# Redesigning a nanobody against an ABM domain protein

The surface this nanobody covers is made of helices, the edge of a group of strands and neighbouring loops. It belongs to the target, an ABM domain-containing protein from Micrococcales. Every structure and outcome described here is computed, and none is measured.

Target sequence: MPQPDVTVVRVVPQPGRTEAVLAVMREVVPIIHEEDGNLLYTVNVEANGDIWFVEKWASREHADRHGRESSVIPILVERTTHLMQGPPEIHSLVPVPIGGAKGAL

Starting nanobody: QVQLQESGGGLVQAGGSLRLSCAASERTSNLLAMGWFRQAPGREREFLAQIMASSGKTYYAESVKDRTTISRDNAKNTVYLEMNNLNADDTGIYFCAAIIPDSGSPLGYRYYWGQGTQVTVSS

The two are predicted to dock like this:
């Protein structure tokens, strides 16, 4: 069985731009949820306005295919990169489930 | 591998203008966007301007949009930043950036950065 991929992304919107980024994400995240192998795609806002995405994919290949082929990627580049203070911070992680359901993402 | 070379930095008097250029290495295909950022001492890098490669559409940080212009010479694969009415808060290292497709990235694209060019605004 392929090992699931957990990806965590942090983005830093320009001052006052967090809601503009969220508006784009509200449009694209439902599309991502329908993509093959997406098990979780969540949007989380830090008190300082930074946005964190916590994603789970059925395998690293499913996550890579999303980056390579997803119809949302051009939308994200066009509509969000100019709203950011800098580049996204990306972490591809291997989950280590501990203690049953509460230790699994 | 894209390589970016900034030029045009240096010492500028308050109230003056700067014009920076950034040349991308040859054979950069599928470029998505180019832009400019800056970093003042002790602060985070901040977005200034971006130009989309295909549409030519431009975007500016609100704080500088009234005195800043980004432009691109597609024949030379070069992007320019012009900023007027400089003040001491504009002092910093100015970085060129390129957004390029990257099938190995989870996002499908990646930022590439130049080495930066120092701009110092004297009072």
């Amino acid at each position: 069985m392929p090992q699931p991929d957990v990806t965590v992304v942090r983005v830093v919107p320009q001052p006052g731009r967090t809601e503009a980024v969220l508006a784009v994400m509200r449009e694209v995240v439902p599309i991502i949820h329908e993509e093959d192998g997406n098990l979780l795609y969540t949007v989380n806002v830090e008190a300082n306005g930074d946005i964190w995405f916590v994603e789970k994919w059925a395998s690293r290949e499913h996550a890579d295919r999303h980056g390579r082929e997803s119809s949302v990627i051009p939308i994200l580049v066009e509509r969000t990169t100019h709203l950011m203070q800098g580049p996204p911070e990306i972490h591809s992680l291997v989950p280590v489930p501990i203690g049953g359901a509460k230790g699994a993402l | 591998q894209v390589q970016l070379q900034e030029s045009g930095g240096g010492l500028v008097q308050a109230g003056g203008s700067l014009r920076l250029s950034c040349a991308a290495s040859e054979r950069t295909s599928n470029l998505l966007a180019m832009g400019w950022f800056r970093q003042a001492p002790g602060r985070e890098r901040e977005f200034l301007a971006q130009i989309m490669a295909s549409s030519g559409k431009t975007y500016y940080a609100e704080s500088v949009k009234d005195r800043t212009t980004i432009s691109r010479d597609n024949a030379k694969n070069t992007v320019y930043l012009e900023m007027n009415n400089l003040n001491a808060d504009d002092t910093g290292i100015y970085f060129c950036a390129a957004i390029i497709p990257d099938s190995g990235s989870p996002l499908g694209y990646r930022y590439y950065w130049g080495q930066g060019t120092q701009v110092t605004v004297s009072s």

Residues are numbered sequentially along each chain, without an antibody numbering scheme. At the start, the binder's CDR1 and CDR2 loops meet the target's helical residues Val77, Glu78, Thr81 and His82. Its framework rests against the target's Gln14, His82, Gln85 and Pro87, while CDR3 spans Arg68, Val77, Thr81, Pro87, Pro88 and Ile90. Each trial alters the best design so far, called the working design, and is compared with it.

## Trial 1: P106F

Replacing Pro106 in CDR3 with phenylalanine is predicted to be damaging. Proline touches the target's Ile90, and the larger ring also reaches Val9, Val11, Phe53 and Pro88. Elsewhere, binder Tyr59 loses its hydrogen bond to target Glu78, and binder Tyr111 leaves target Pro88. The added hydrophobic contact may come at the cost of fit across the interface.

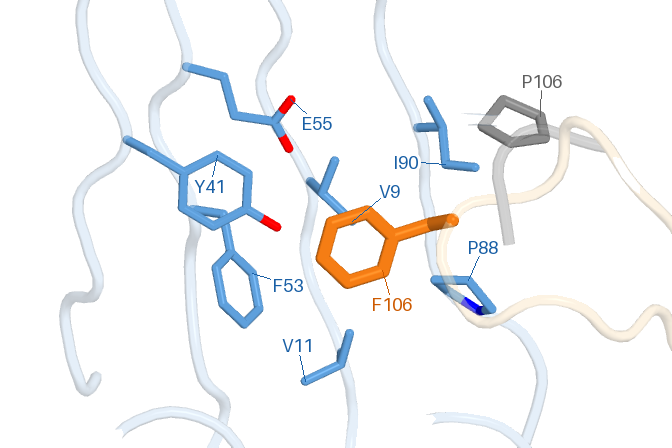
P106F near target Val9, Val11, Phe53, Pro88 and Ile90, with the old binder laid onto the new pose, the old side chain gray, the new one orange and target residues blue. In every panel, a dashed line is a polar contact in that particular model; the text counts only contacts that most of the models share.

## Trial 2: P106W

With tryptophan at the same position, the modelled interaction gets weaker. The indole keeps the target's Ile90 and adds Thr7, Val9, Glu55 and Ala63, while binder Phe37 loses target Gln85. These surroundings are partly polar and may suit a bulky aromatic group poorly. Pro106 stays.

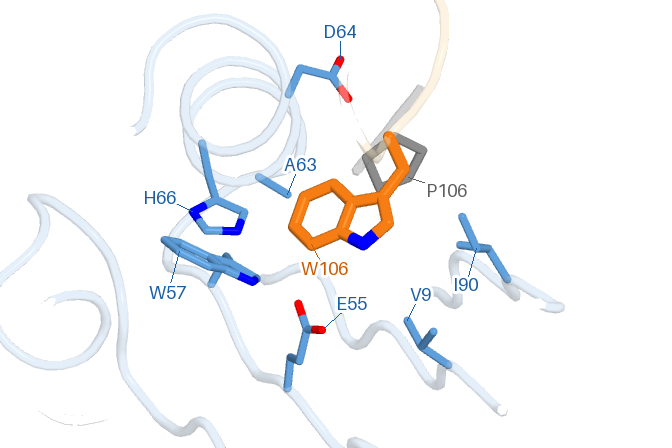
P106W among target residues including Val9, Glu55, Ala63 and Ile90.

## Trial 3: Y59L

Leucine in place of CDR2's Tyr59 is predicted to be severely damaging. The tyrosine hydrogen-bonds to the target's Glu78 and lies against His82. Leucine has neither a hydroxyl nor a flat ring, which may explain the result, but the new complex is too uncertain for its contacts to be read.

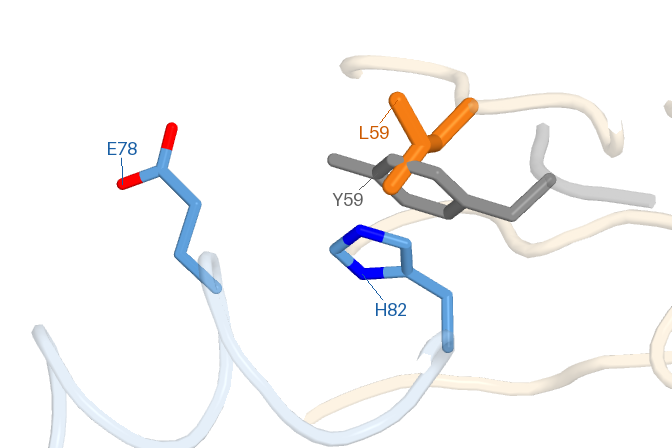
Y59L with target Glu78 and His82.

## Trial 4: P101L

The modelled interaction gets stronger when CDR3's Pro101 becomes leucine. Neither side chain touches the target consistently, and the only gain is between binder Phe37 and target Gly86. The contacts do not explain much here, though removing proline's backbone constraint might let the loop settle differently. P101L enters the working design.

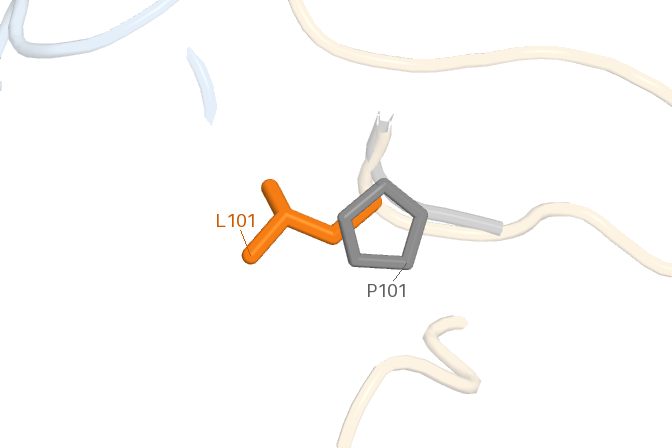
P101L, with no target residue close enough to be drawn.

## Trial 5: S105D, Y109R and Y111L

These CDR3 replacements together make the modelled interaction much weaker. Tyr109 lies against the target's Val77 and Thr81, whereas arginine finds no lasting partner. Leu111 keeps target Pro88 but gives up Pro87, and Asp105 grazes Arg60 where serine grazed Gly67 and Ile90.

The binder shifts, losing hydrogen bonds from Gln50 to target Thr81 and from the Phe47 backbone to target Gln85. Removing the aromatic rings is a plausible cause, but no single replacement can be blamed.

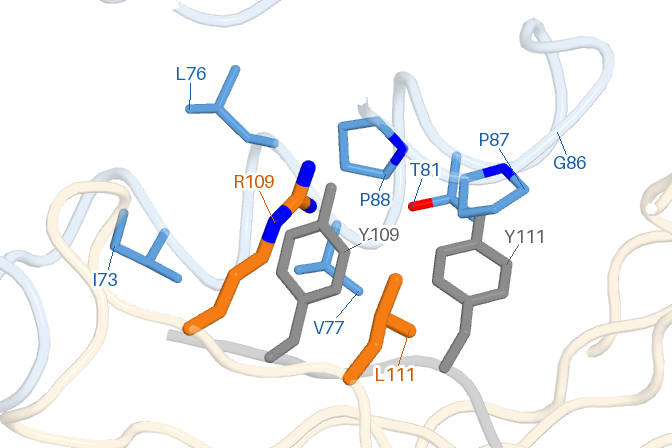
Y109R and Y111L near target Val77, Thr81, Pro87 and Pro88.

## Trial 6: G108E

Glutamate at CDR3 position 108 is predicted to be highly damaging. Gly108 only brushes the target's Gly67 and Ile73, and glutamate presses against both without finding a charged partner. Binder Phe37 loses target Gln85 and Gly86, and the Phe47 backbone loses its hydrogen bond to Gln85. A side chain here may push the binder out of position.

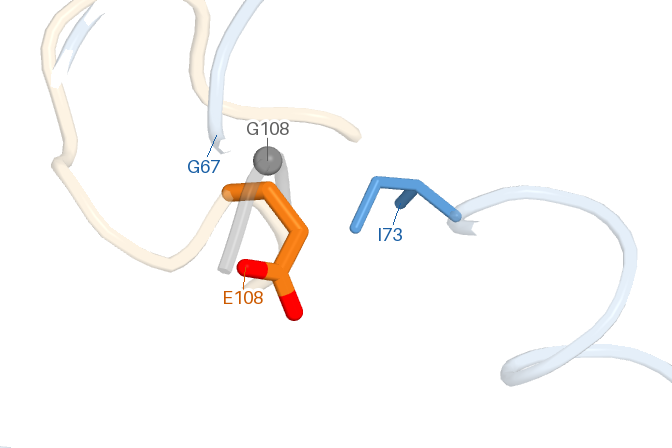
G108E beside target Gly67 and Ile73.

## Trial 7: M52E

Changing Met52 in CDR2 to glutamate weakens the modelled interaction. Methionine rests against the target's Glu78, a contact that glutamate almost entirely gives up. A neutral, flexible chain probably makes a better neighbour for this acid than another negative charge does.

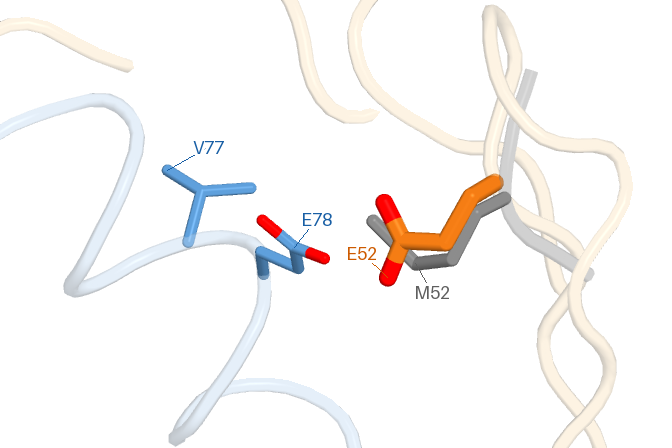
M52E near target Val77 and Glu78.

## Trial 8: Y109D

Aspartate in place of Tyr109 is predicted to be damaging. The ring's contacts with the target's Val77 and Thr81 disappear. The framework also rearranges, with binder Phe37 leaving target Gln85 and Phe47 trading target Gln14 for Thr81. Like arginine in trial 5, aspartate fails to engage this patch, which suggests a preference for a nonpolar surface over either charge.

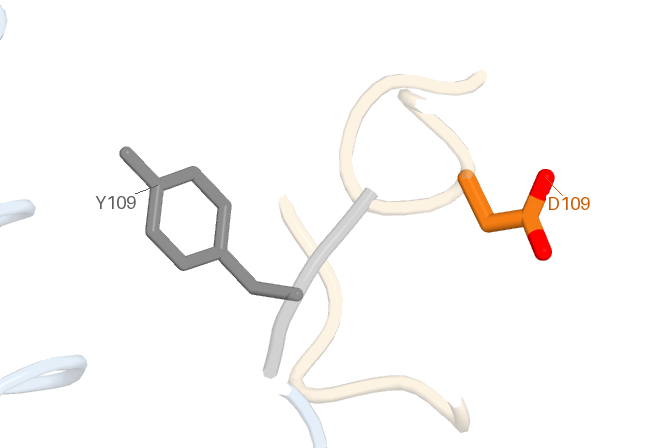
Y109D with the old binder laid onto the new pose and no target residue close enough to be drawn.

## Trial 9: G108A

When Gly108 becomes alanine, the modelled interaction gets much weaker. The methyl group makes firmer contact with the target's Gly67 and Ile73, but binder Leu107 loses target Val9 and the Phe47 backbone loses its hydrogen bond to target Gln85. Since both alanine and glutamate fare badly, charge alone cannot be the explanation. The loop probably needs glycine's small size or its backbone freedom.

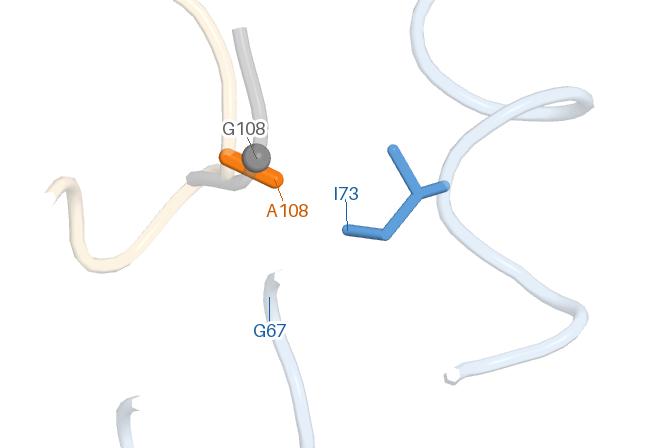
G108A beside target Gly67 and Ile73.

## Trial 10: Y59T, S103R and L107I

This combination is predicted to be very damaging. Thr59 still touches the target's His82, and Arg103 adds a hydrogen bond to the backbone of Arg68, a target residue that serine already touched. Ile107 keeps target Pro88 and Ile90 but loses Val9.

Binder Lys57 gains a salt bridge to target Glu78, while Phe37, Phe47 and Gln50 each lose contact with part of the target. The new polar links evidently do not compensate. Losing Tyr59 is a suspect after trial 3, but its effect is not isolated here.

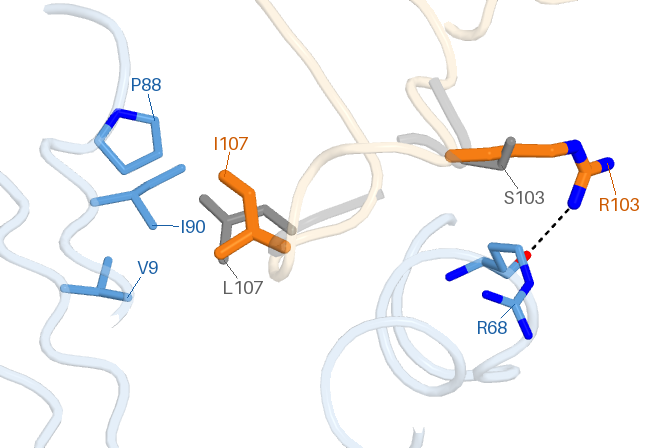
L107I and S103R with target Val9, Arg68, Pro88 and Ile90.

## Trial 11: I99H

Histidine in place of CDR3's Ile99 leaves the modelled interaction far weaker. Isoleucine sits against the target's Thr81, whereas histidine meets Val77 instead. Binder Phe37 loses target Gln85, and Phe47 moves from target Gln14 to Thr81. A rigid, polar ring seems to fit this space less well than a branched aliphatic chain.

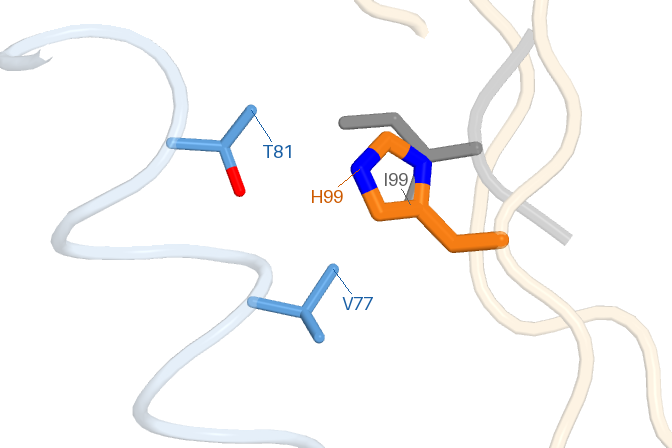
I99H beside target Val77 and Thr81.

## Trial 12: S55K

Lysine at CDR2 position 55 is predicted to be tolerated, with little change either way. Neither serine nor lysine keeps up a contact with the target, so the added charge apparently has nothing to act on. The working design retains serine.

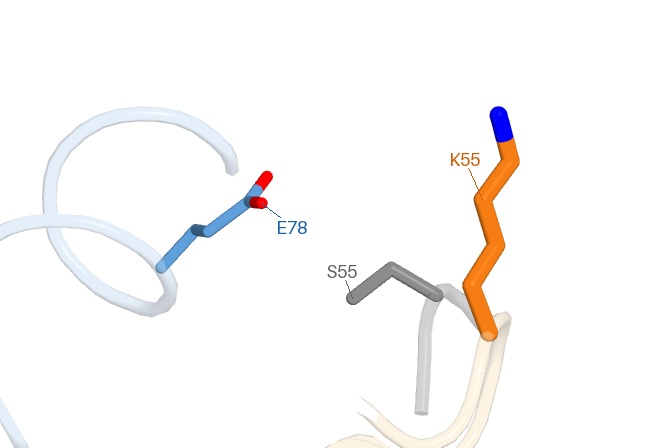
S55K with target Glu78.

## Trial 13: L32I, S105D and G108A

The modelled interaction gets weaker with these replacements. In CDR1, Ile32 touches the target's Val77 just as leucine does. Asp105 gives up serine's faint contacts with target Gly67 and Ile90, and Ala108 presses on Ile73. Binder Leu107 again loses target Val9, and Tyr111 trades target Pro88 for Gly86. G108A is the likeliest cause, although the penalty is smaller than for that replacement alone, for reasons the contacts leave unclear.

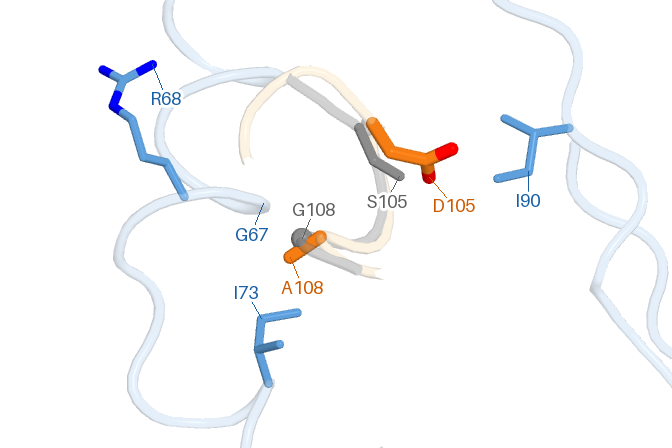
G108A and S105D near target Gly67, Arg68, Ile73 and Ile90.

## Trial 14: P106R

Arginine at position 106 is predicted to be advantageous. Where proline touches only the target's Ile90, arginine forms salt bridges with Asp5 and Asp64, hydrogen-bonds to Thr7 and Ser92, and lies against Ala63. The gain comes despite the like charge of nearby target Arg60 and the loss of binder Tyr111's contact with target Pro88.

Phenylalanine and tryptophan also extended the reach of this position, so size is not enough. A flexible chain with a positive tip appears to match these acidic and hydroxyl groups better. P106R joins P101L in the working design.

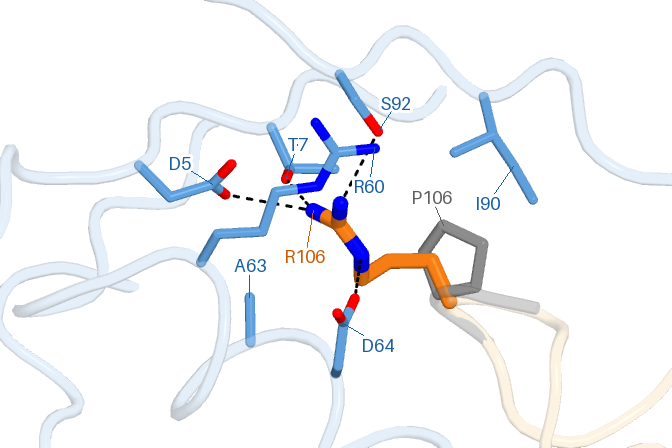
P106R among target Asp5, Thr7, Arg60, Ala63, Asp64, Ile90 and Ser92.

## Trial 15: A33L, Y109F and Y111W

Together these replacements strengthen the modelled interaction. Ala33 in CDR1 has no regular partner, but leucine reaches the target's Val77 and Thr81. Phe109 keeps target Val77 and exchanges Thr81 for Ile73 and Pro88. Trp111 keeps target Pro87 and adds Thr81 and Gly86.

The backbones of binder Arg45 and Phe47 now hydrogen-bond to target Gln14, while the bonds from Phe47 to target Gln85 and from Gln50 to target Thr81 are lost. Fuller nonpolar coverage of the helix and the proline-bearing loop probably outweighs those losses, though the credit cannot be divided. All three replacements are carried forward.

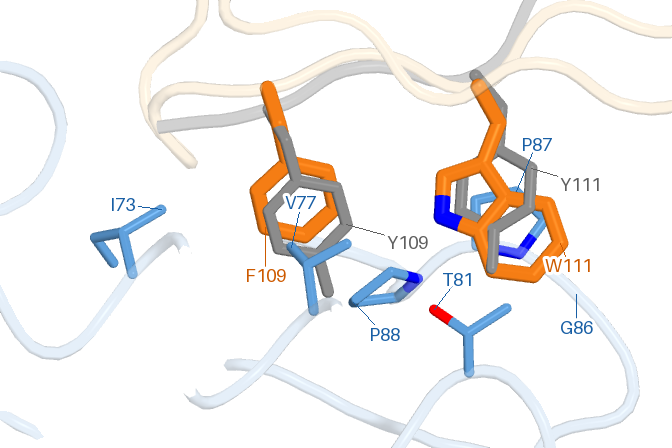
Y109F and Y111W against target Ile73, Val77, Thr81, Gly86, Pro87 and Pro88.

## Trial 16: M52E

In the updated working design, M52E is again predicted to be damaging. This time glutamate stays against the target's Glu78, bringing like charges close, and binder Tyr59 loses both its hydrogen bond and its packing with that residue. Repulsion would account for the outcome in both backgrounds. Met52 stays.

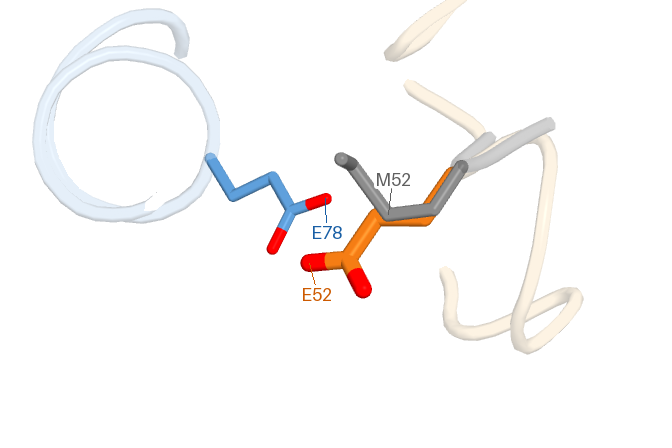
M52E beside target Glu78.

## Trial 17: I99V, S103D and R106K

This set is predicted to be tolerated, leaving the interaction about the same. Val99 keeps the target's Val77 but loses Thr81, and Asp103 touches Arg68 as serine does. In the working design, Arg106 now pairs with target Asp5 and Glu55. Lysine gives up those salt bridges, but keeps Ile90 and hydrogen-bonds to Ser92.

Either the salt bridges are dispensable or another replacement offsets their loss, and the trial cannot distinguish the two. The working design is unchanged.

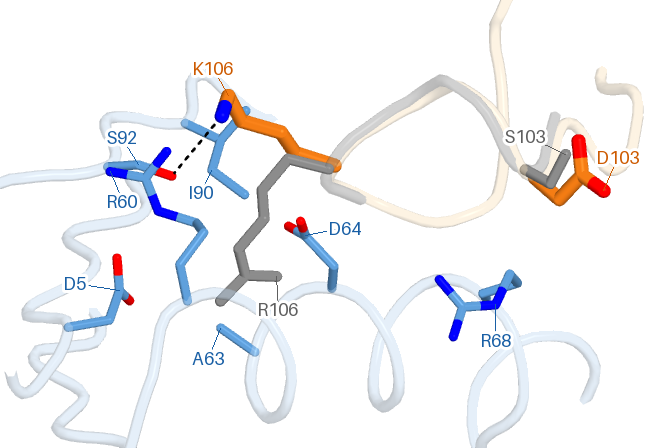
R106K and S103D near target Asp5, Arg60, Asp64, Arg68, Ile90 and Ser92.

## The final design

The best design is the one from trial 15, carrying A33L, P101L, P106R, Y109F and Y111W. It is predicted to bind far better than the starting nanobody, and its interface is modelled with confidence.

Final nanobody: QVQLQESGGGLVQAGGSLRLSCAASERTSNLLLMGWFRQAPGREREFLAQIMASSGKTYYAESVKDRTTISRDNAKNTVYLEMNNLNADDTGIYFCAAIILDSGSRLGFRWYWGQGTQVTVSS

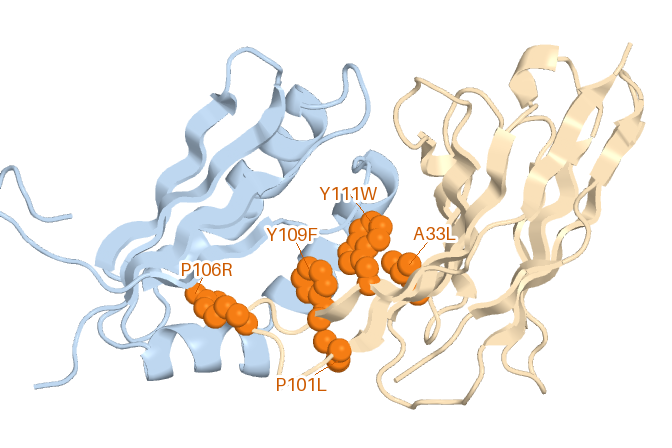
The whole final complex, with the target pale blue, the binder pale orange and side chains that differ from the start shown as orange spheres.

## What this target wants from a binder

The predictions favor nonpolar coverage of the target's Ile73, Val77, Thr81, Pro87 and Pro88. The binder supplies this through aliphatic side chains at 32, 33, 99 and 107 and aromatic rings at 109 and 111, although Leu33, Phe109 and Trp111 are supported only as a group. Framework residues Phe37, Glu44, Arg45 and Phe47 complete the interface around target Gln14, His82 and Gln85.

Near the target's Asp5, Thr7, Glu55 and Asp64, the models favor a long, positive side chain at binder position 106. Arginine has the direct support, and lysine is tolerated in one combination. Near target Glu78 and His82, they favor the ring and hydroxyl of binder Tyr59 alongside a neutral Met52. They also prefer glycine at 108 and, with no direct contact to explain it, leucine over proline at 101.

The replacements that the predictions argue against are an acid at 52, leucine at 59, histidine at 99, aromatic bulk at 106, even a small side chain at 108, and a charge at 109. A replacement that adds contacts locally can still weaken the modelled interaction, so each is best judged by the fit of the whole interface.